User: The target is the small ribosomal subunit protein bS6 from Actinomycetota.

Target sequence: MTKGGDAVLRQYELMTIHRPELTEGEYQQKVSELSEFLANQGAVNHETDSWGKRRLAYKIDHVSEGYYTVSRFESAPAAVDALRRVLSLADDVLRHKVVRPES

Starting antibody Fv: VH: EVQLQQSGAELVRPGALVKLSCKASGFTFRYLYLHWVKQRPEQGLEWIGWIKLLSGKIIYDPRFRGKASITADTSSNTAYLQLSSLTSEDAAVYYCATGLLFSSRAMKYWGQGTTLTVSA VL: DIQMTQSPSSLFASLGGKVTITCKASQDIGIKLAWFQHKPGKGPRLLIHYAGRLRPGIPSRFSGSGSGRDYSFSISNLEPEDIATYYCLQYGSDYTFGGGTKLEIK

The two are predicted to dock like this:
Amino acid sequence: MTKGGDAVLRQYELMTIHRPELTEGEYQQKVSELSEFLANQGAVNHETDSWGKRRLAYKIDHVSEGYYTVSRFESAPAAVDALRRVLSLADDVLRHKVVRPES
Amino acid sequence: EVQLQQSGAELVRPGALVKLSCKASGFTFRYLYLHWVKQRPEQGLEWIGWIKLLSGKIIYDPRFRGKASITADTSSNTAYLQLSSLTSEDAAVYYCATGLLFSSRAMKYWGQGTTLTVSA
Amino acid sequence: DIQMTQSPSSLFASLGGKVTITCKASQDIGIKLAWFQHKPGKGPRLLIHYAGRLRPGIPSRFSGSGSGRDYSFSISNLEPEDIATYYCLQYGSDYTFGGGTKLEIK
């Protein structure tokens, strides 16, 4: 007999902006790391949309462009908490934001 | 912040085997990249290899294949460096160092080092 | 595999002065270059990554620059605590340290 899950899976959308100094190959490796992290956290139905390097509306940390990525996935809220913590310490991530779509 | 605590000094005989440890705290162990670095006075710093703890992938510098073995125990938040067939060339200070997922691959956090002496 | 040539191997300088250390890579490393300070009895300290990005808490008298294969590191307004050995590290393709520069202050 297995116990029920800790929490219901919920839909999330993550936007990240990575530093422009990364090569496109390094950026794609970082996106792959994100997918690996989410899978390790039990996330499912993960979809990633890489928008490439874009100009920022204003400078962040003295840079004026960055790589935009939008990820959609379903996970428990605890996975989002872990994600926020790791991304807030990440040197190569200028900005991240997690929202619940249509909530 | 990540803190790395390394095992104490070792005195070993030539031909023996030694296993050095590096215990991490202050962050989730699985989300670390963990490196081992050798330091001899005349040779400076030499990168031995790394383990990506999320996947268990290990990469060695070719000069250390067959000499070094990197392992980790996620239940104790500890990484290990095993050195085999010890010679005087292996006498050095050994450091563990880490970076985080999604960060630059520069080694941000370092342990205090473990001195290995090899004597007959 | 990438070779790193760090120069000079040692330096003598005066308090309040400025020194410059260079590292040359055998191939383009895309600014994936870090500078470390290493003092006896302690682990190395990361000062700069991405060639010129100063780590939080590191004094602004430390600086780095460069691109492609050629990188430099400078310390201005030298202080006694700057006595150390300095290393570059390329992390663009695996990891290679430079040979180090021992800084002594007269």

Where does it sit?

Model: Against a helix spanning Glu26 to Asn40, a second helix bearing Val86 and Leu89, and the acidic loop containing Asp91 and Asp92. All structures and outcomes here are computed, with no binding measurements behind them.

Numbering is sequential along each chain. H: and L: mark the antibody's heavy and light chains, and target residues have no prefix. Each mutant is compared with the parent, the best design so far.

User: H:Phe102 lies against Glu33, Leu34, Phe37, Val86 and Leu87. True or false: with H:F102H, predicted binding falls below the parent's.

Model: True, and by a wide margin. No reliable pose emerges. Histidine's polar ring is probably a poor replacement for phenylalanine against these largely hydrophobic neighbours.

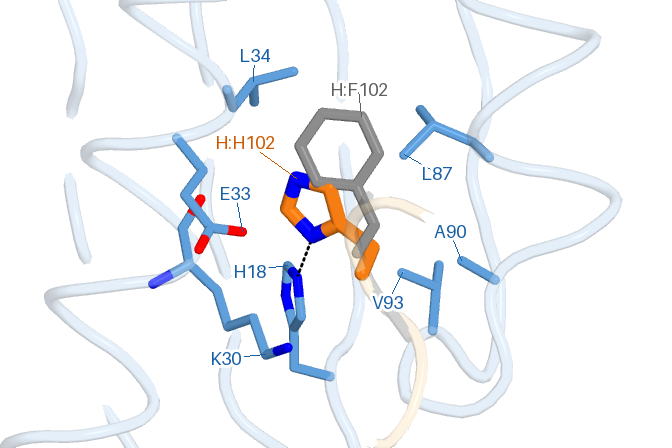
H:F102H near Glu33, Leu34 and Leu87, with the old side chain gray, the new one orange and target residues blue. The close-ups each come from a single predicted structure, whose polar contacts are dashed; a bond that most other predictions lack is treated as absent in the text.

User: H:Tyr31 touches Phe37 and Val86 and hydrogen-bonds to Gln41, while L:Tyr50 hydrogen-bonds to Asp92. Does H:Y31F with L:Y50R compromise binding?

Model: No, it is predicted to match the parent, which stays. H:Phe31 keeps the packing without the hydrogen bond, and L:Arg50 only grazes Leu22 and Asp92. Neither hydroxyl seems essential.

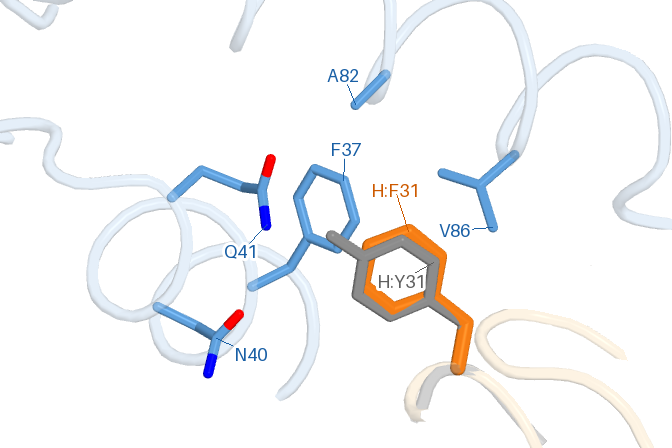
H:Y31F with Phe37, Gln41 and Val86.

User: H:Leu100 rests on Leu89. H:Ser103 hydrogen-bonds to Asp91's backbone and, through its own backbone, to Lys30. Would H:L100V with H:S103L outcompete the parent?

Model: No, it is expected to lose badly, with no dependable pose. Shortening one side chain and removing the other's hydroxyl may unsettle CDR-H3, but their effects cannot be separated.

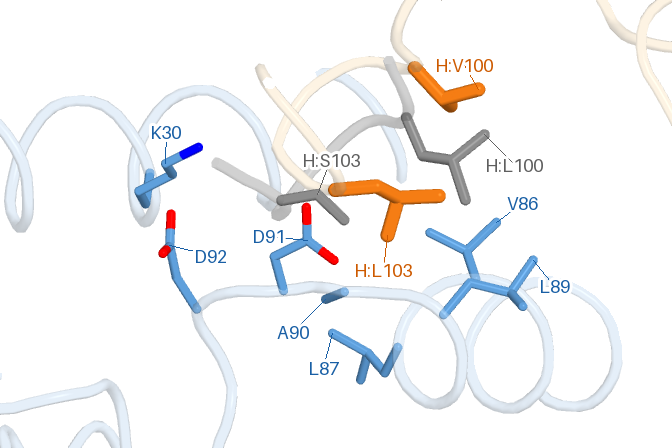
H:L100V and H:S103L with Lys30, Leu89 and Asp91.

User: L:His49, in the framework, touches Asp91 too. True or false: H:S103W with L:H49N weakens predicted binding.

Model: True. H:Trp103 spreads over Leu89, Ala90 and Asp91, and L:Asn49 hydrogen-bonds to Asp91. However, the serine's bond to the Asp91 backbone disappears, as does H:Lys52's salt bridge to Glu33. New contacts apparently fail to make up for those lost.

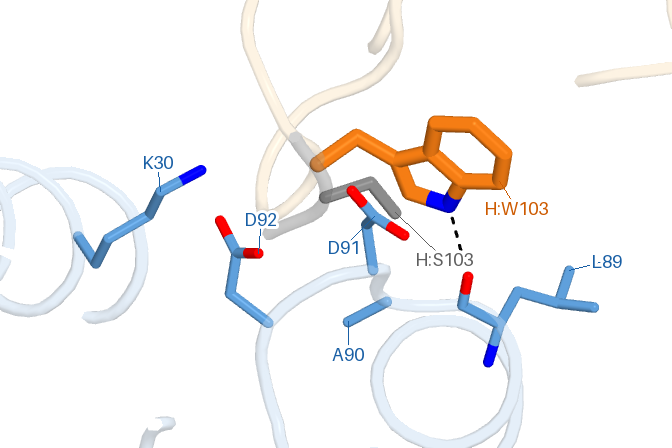
H:S103W with Leu89, Ala90 and Asp91.

User: Does H:Y31F alone, at the tyrosine touching Phe37, Val86 and Gln41, compromise binding?

Model: No, the prediction is about level, and the parent stays. The ring still meets Phe37 and Val86, so the Gln41 hydrogen bond appears dispensable.

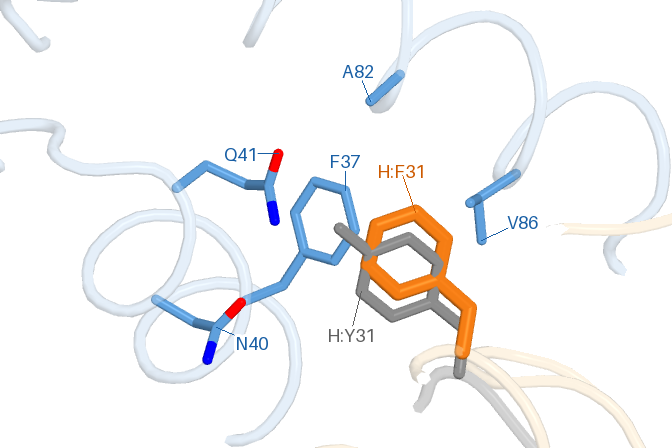
H:Y31F with Phe37, Gln41 and Val86.

User: H:Leu32 has no steady target contact, while H:Phe102 sits between the helices, touching Leu34 and Val86. Would H:L32Y with H:F102N outcompete the parent?

Model: Yes, plausibly: predicted binding improves, and both substitutions carry forward. H:Asn102 hydrogen-bonds to His18, Glu33 and the Lys30 backbone, and nestles against Leu34 and Val93. H:Leu101 now reaches Val86.

The pocket thus offers polar partners, which a compact amide may reach where histidine's ring cannot. H:Tyr32 makes no steady contact but could help shape the loops, so the credit belongs to the pair.

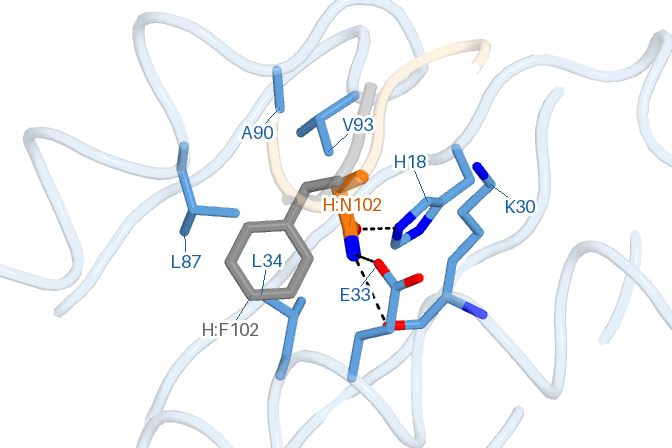
H:F102N with His18, Lys30, Glu33 and Val93.

User: H:Phe27 covers Arg85, Val86 and Leu89. L:Arg53 pairs with Asp92 but lies near the like-charged Arg19. True or false: H:F27N with L:R53L lowers predicted affinity.

Model: False; it is about equal, and the parent stays. H:Asn27 loses steady contact and L:Leu53 just brushes Arg19, while H:Tyr32 reaches Glu33 and Glu36. Those gains, and less repulsion from Arg19, may offset the losses.

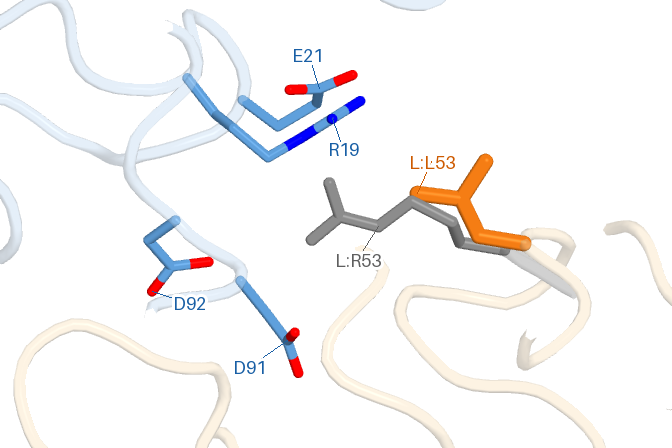
L:R53L with Arg19, Glu21 and Asp92.

User: H:Leu54 in CDR-H2 lies on Glu36, Phe37 and Asn40. Does H:L54F compromise binding?

Model: No, it is a predicted improvement and joins the parent. H:Phe54 lies along Glu33 and Glu36, its backbone hydrogen-bonding to Asn40. A broad ring probably covers this helix face better, even though salt bridges from H:Lys108 to Asp91 and L:Arg53 to Asp92 drop out.

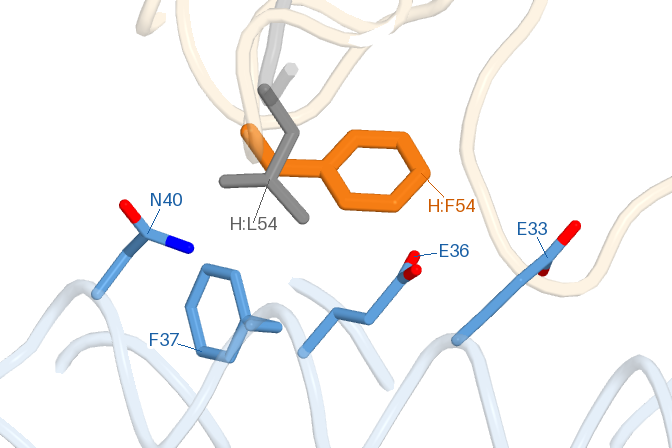
H:L54F with Glu33, Glu36, Phe37 and Asn40.

User: H:Ser55 now touches Glu36, and L:Arg53 sits against Arg19. Would H:S55Y with L:R53Y outcompete the parent?

Model: No, it would plausibly lose in predicted binding. H:Tyr55 meets Glu33, and L:Tyr53 reaches Glu21 and Val63. H:Lys52 loses its Glu36 salt bridge and H:Tyr31 leaves Ala82 and Val86, suggesting that the added bulk shifts the antibody unfavorably.

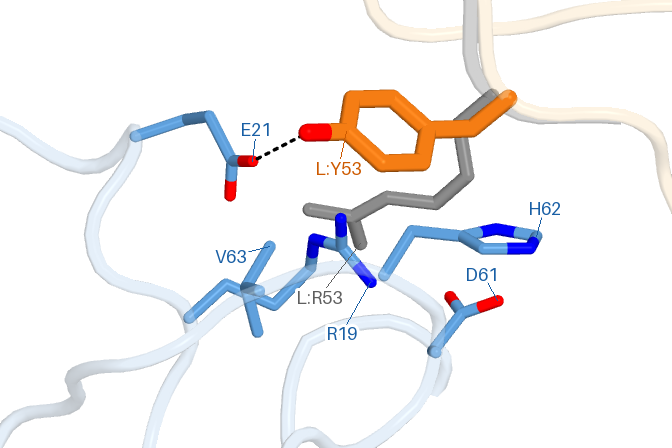
L:R53Y with Arg19, Glu21 and Val63, the old binder laid onto the new pose.

User: H:Asn102 hydrogen-bonds to His18, Glu33 and the Lys30 backbone. True or false: H:N102Y reduces predicted binding.

Model: True, severely, and no trustworthy pose remains. Tyrosine probably cannot reproduce the amide's bonds. Since phenylalanine fits here in the starting design, the extra hydroxyl may lack room or a partner.

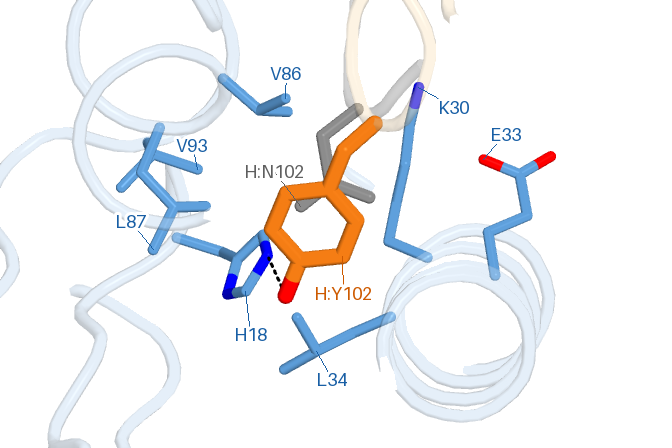
H:N102Y with His18, Lys30, Glu33 and Leu34.

User: H:Ser55 touches Glu36, and L:Lys32 forms a salt bridge with Glu26. Does H:S55A with L:K32L compromise binding?

Model: No, the modelled result matches the parent, which stays. H:Ala55 still touches Glu36, and L:Leu32 rests on Glu26. That salt bridge seems expendable, although a new one between L:Arg53 and Glu21 may compensate.

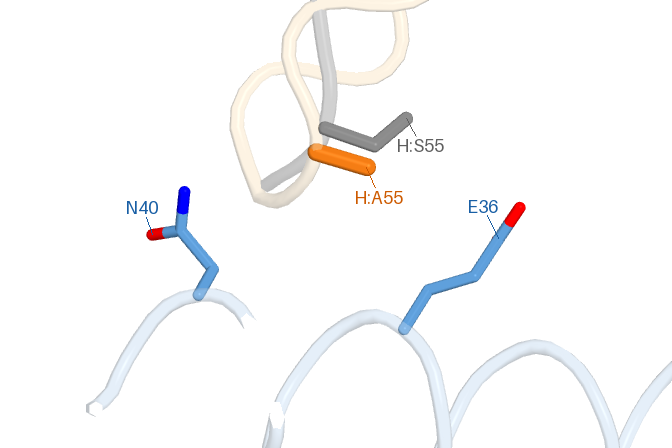
H:S55A with Glu36 and Asn40.

User: H:Tyr31 contacts Phe37, Ala82 and Val86, and H:Phe54 covers Glu33 and Glu36. Would H:Y31V with H:F54D outcompete the parent?

Model: No, it is predicted to lose heavily, without a credible pose. Aspartate beside two glutamates likely brings repulsion, and valine offers less packing surface. Either or both could be responsible.

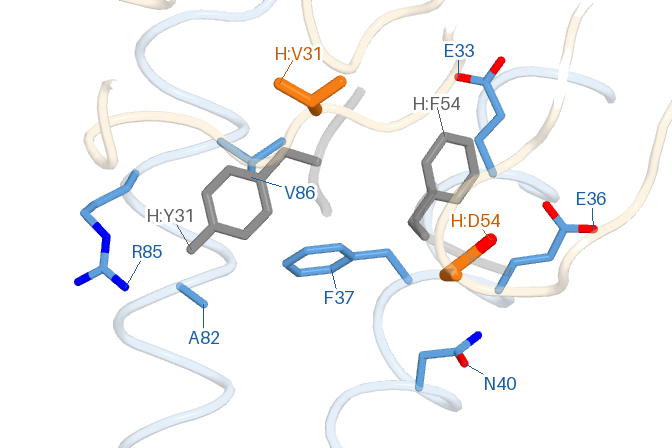
H:Y31V and H:F54D with Glu33, Glu36, Phe37 and Val86, the mutant laid onto the parent's pose.

User: L:Arg55 in CDR-L2 forms a salt bridge with Asp91. True or false: L:R55S leaves predicted binding below the parent's.

Model: True. Serine is short and uncharged, and makes no steady target contact. L:Arg53 picks up Asp92, but this apparently does not replace the charge pairing at Asp91.

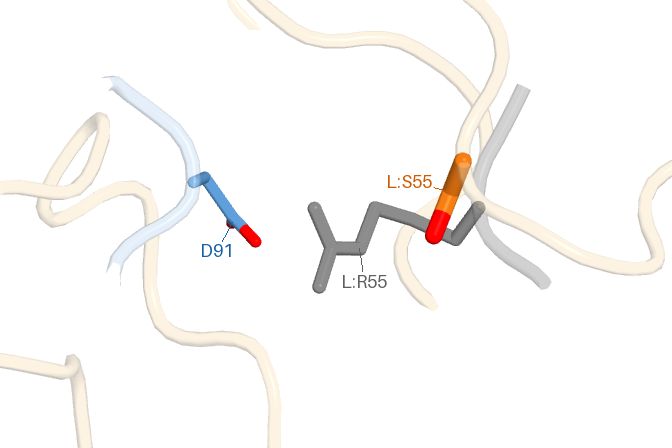
L:R55S with Asp91.

User: H:Gly99 has no steady target contact, while H:Asn102 bonds to His18, Lys30 and Glu33. Does H:G99Y with H:N102F compromise binding?

Model: Yes, the predictions say it does. H:Phe102 returns to Leu34, Phe37, Val86 and Leu87 but lacks the amide's hydrogen bonds. That fits a preference for asparagine, though H:Tyr99, which makes no steady contact, could also strain the loop.

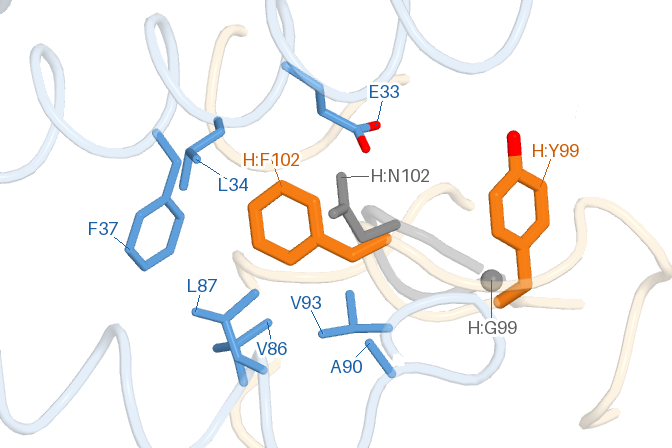
H:G99Y and H:N102F with Leu34, Phe37, Val86 and Leu87.

User: In CDR-H1, H:Thr28 has no steady contact, and H:Tyr31 touches Phe37, Ala82 and Val86. Would H:T28N with H:Y31D outcompete the parent?

Model: Yes, plausibly: it is predicted to bind better, and both substitutions carry forward. H:Asp31 forms a salt bridge with Arg85 while still touching Val86, and H:Asn28 settles against Arg85. Engaging this positive charge probably outweighs losing the ring, though neither substitution is tested alone.

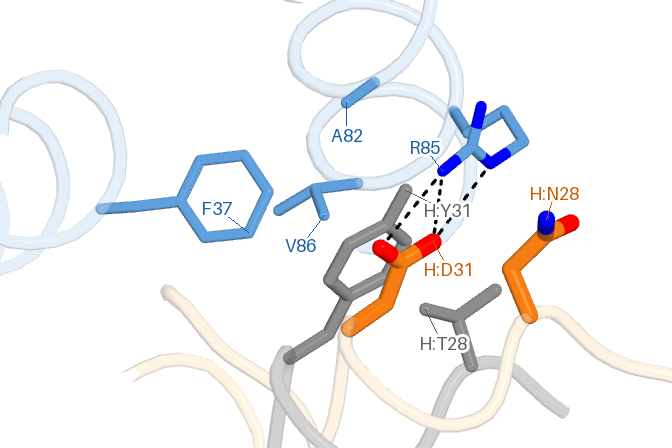
H:T28N and H:Y31D with Arg85 and Val86.

User: Neither H:Lys57 nor L:Gly92 steadily touches the target. True or false: H:K57R with L:G92Y weakens predicted binding.

Model: False; it is expected to bind about as well, and the parent stays. Neither new side chain makes steady contact, which probably explains the tolerance.

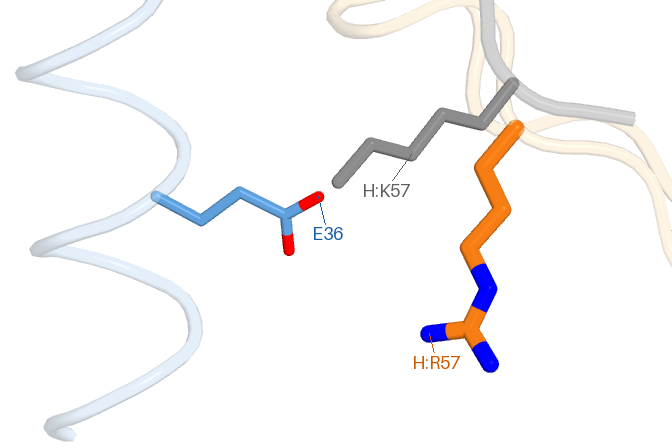
H:K57R with Glu36.

User: H:Leu100 only skims Leu89 and Asp91, and L:Tyr50 hydrogen-bonds to Lys30 and Asp92. Does H:L100R with L:Y50K compromise binding?

Model: Yes, predicted binding drops sharply. H:Arg100 pairs with Asp91 and L:Lys50 with Asp92, but L:Arg55 and L:Arg53 lose their bridges to those same residues. L:Lys50 also approaches Arg19, and H:Arg105 nears Lys30. The added charges seem to displace existing partners while introducing repulsion.

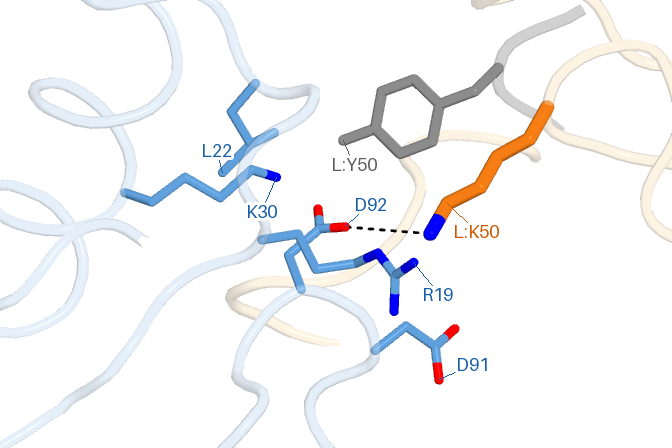
L:Y50K with Arg19, Lys30 and Asp92.

User: Which design is best overall?

Model: The one carrying H:T28N, H:Y31D, H:L32Y, H:L54F and H:F102N. Its predicted binding is far better than the starting design's, and its interface is modelled with confidence.

Final sequences: VH: EVQLQQSGAELVRPGALVKLSCKASGFNFRDYYLHWVKQRPEQGLEWIGWIKLFSGKIIYDPRFRGKASITADTSSNTAYLQLSSLTSEDAAVYYCATGLLNSSRAMKYWGQGTTLTVSA VL: DIQMTQSPSSLFASLGGKVTITCKASQDIGIKLAWFQHKPGKGPRLLIHYAGRLRPGIPSRFSGSGSGRDYSFSISNLEPEDIATYYCLQYGSDYTFGGGTKLEIK

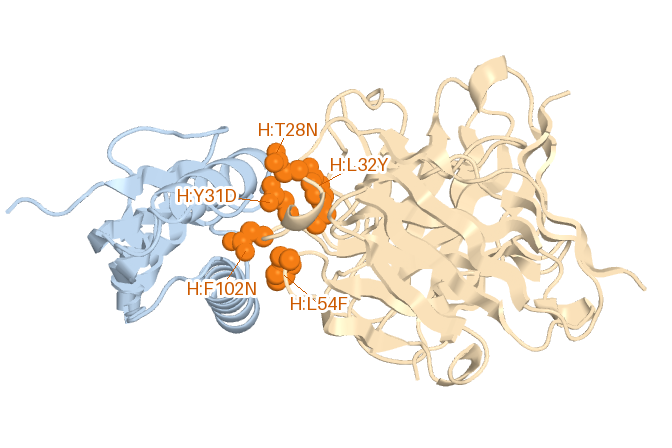
The final complex, with the target pale blue, the binder pale orange and side chains that differ from the start as orange spheres.

User: What does this target want from a binder?

Model: At the centre, the predictions favor a compact amide at H:102, bonding to His18, Glu33 and the Lys30 backbone, with H:Tyr32 as its companion substitution. Beside it, H:Leu101 covers Phe37 and Val86, and the small H:Ser103 bonds to the Asp91 backbone.

Along the Glu33–Glu36 helix, they favor an aromatic ring at H:54, supported by H:Tyr33 bonding to Glu33 and H:Lys52 pairing with Glu36. Arg85 suits aspartate at H:31 together with asparagine at H:28. The acidic loop suits arginine at L:55 for Asp91, while the partners of Asp92 appear more flexible.

They argue against histidine or tyrosine at H:102 and serine at L:55. On evidence from paired substitutions only, they also disfavor bulk at H:103 or H:55, an acid at H:54, and extra positive charges around aspartates that already have partners.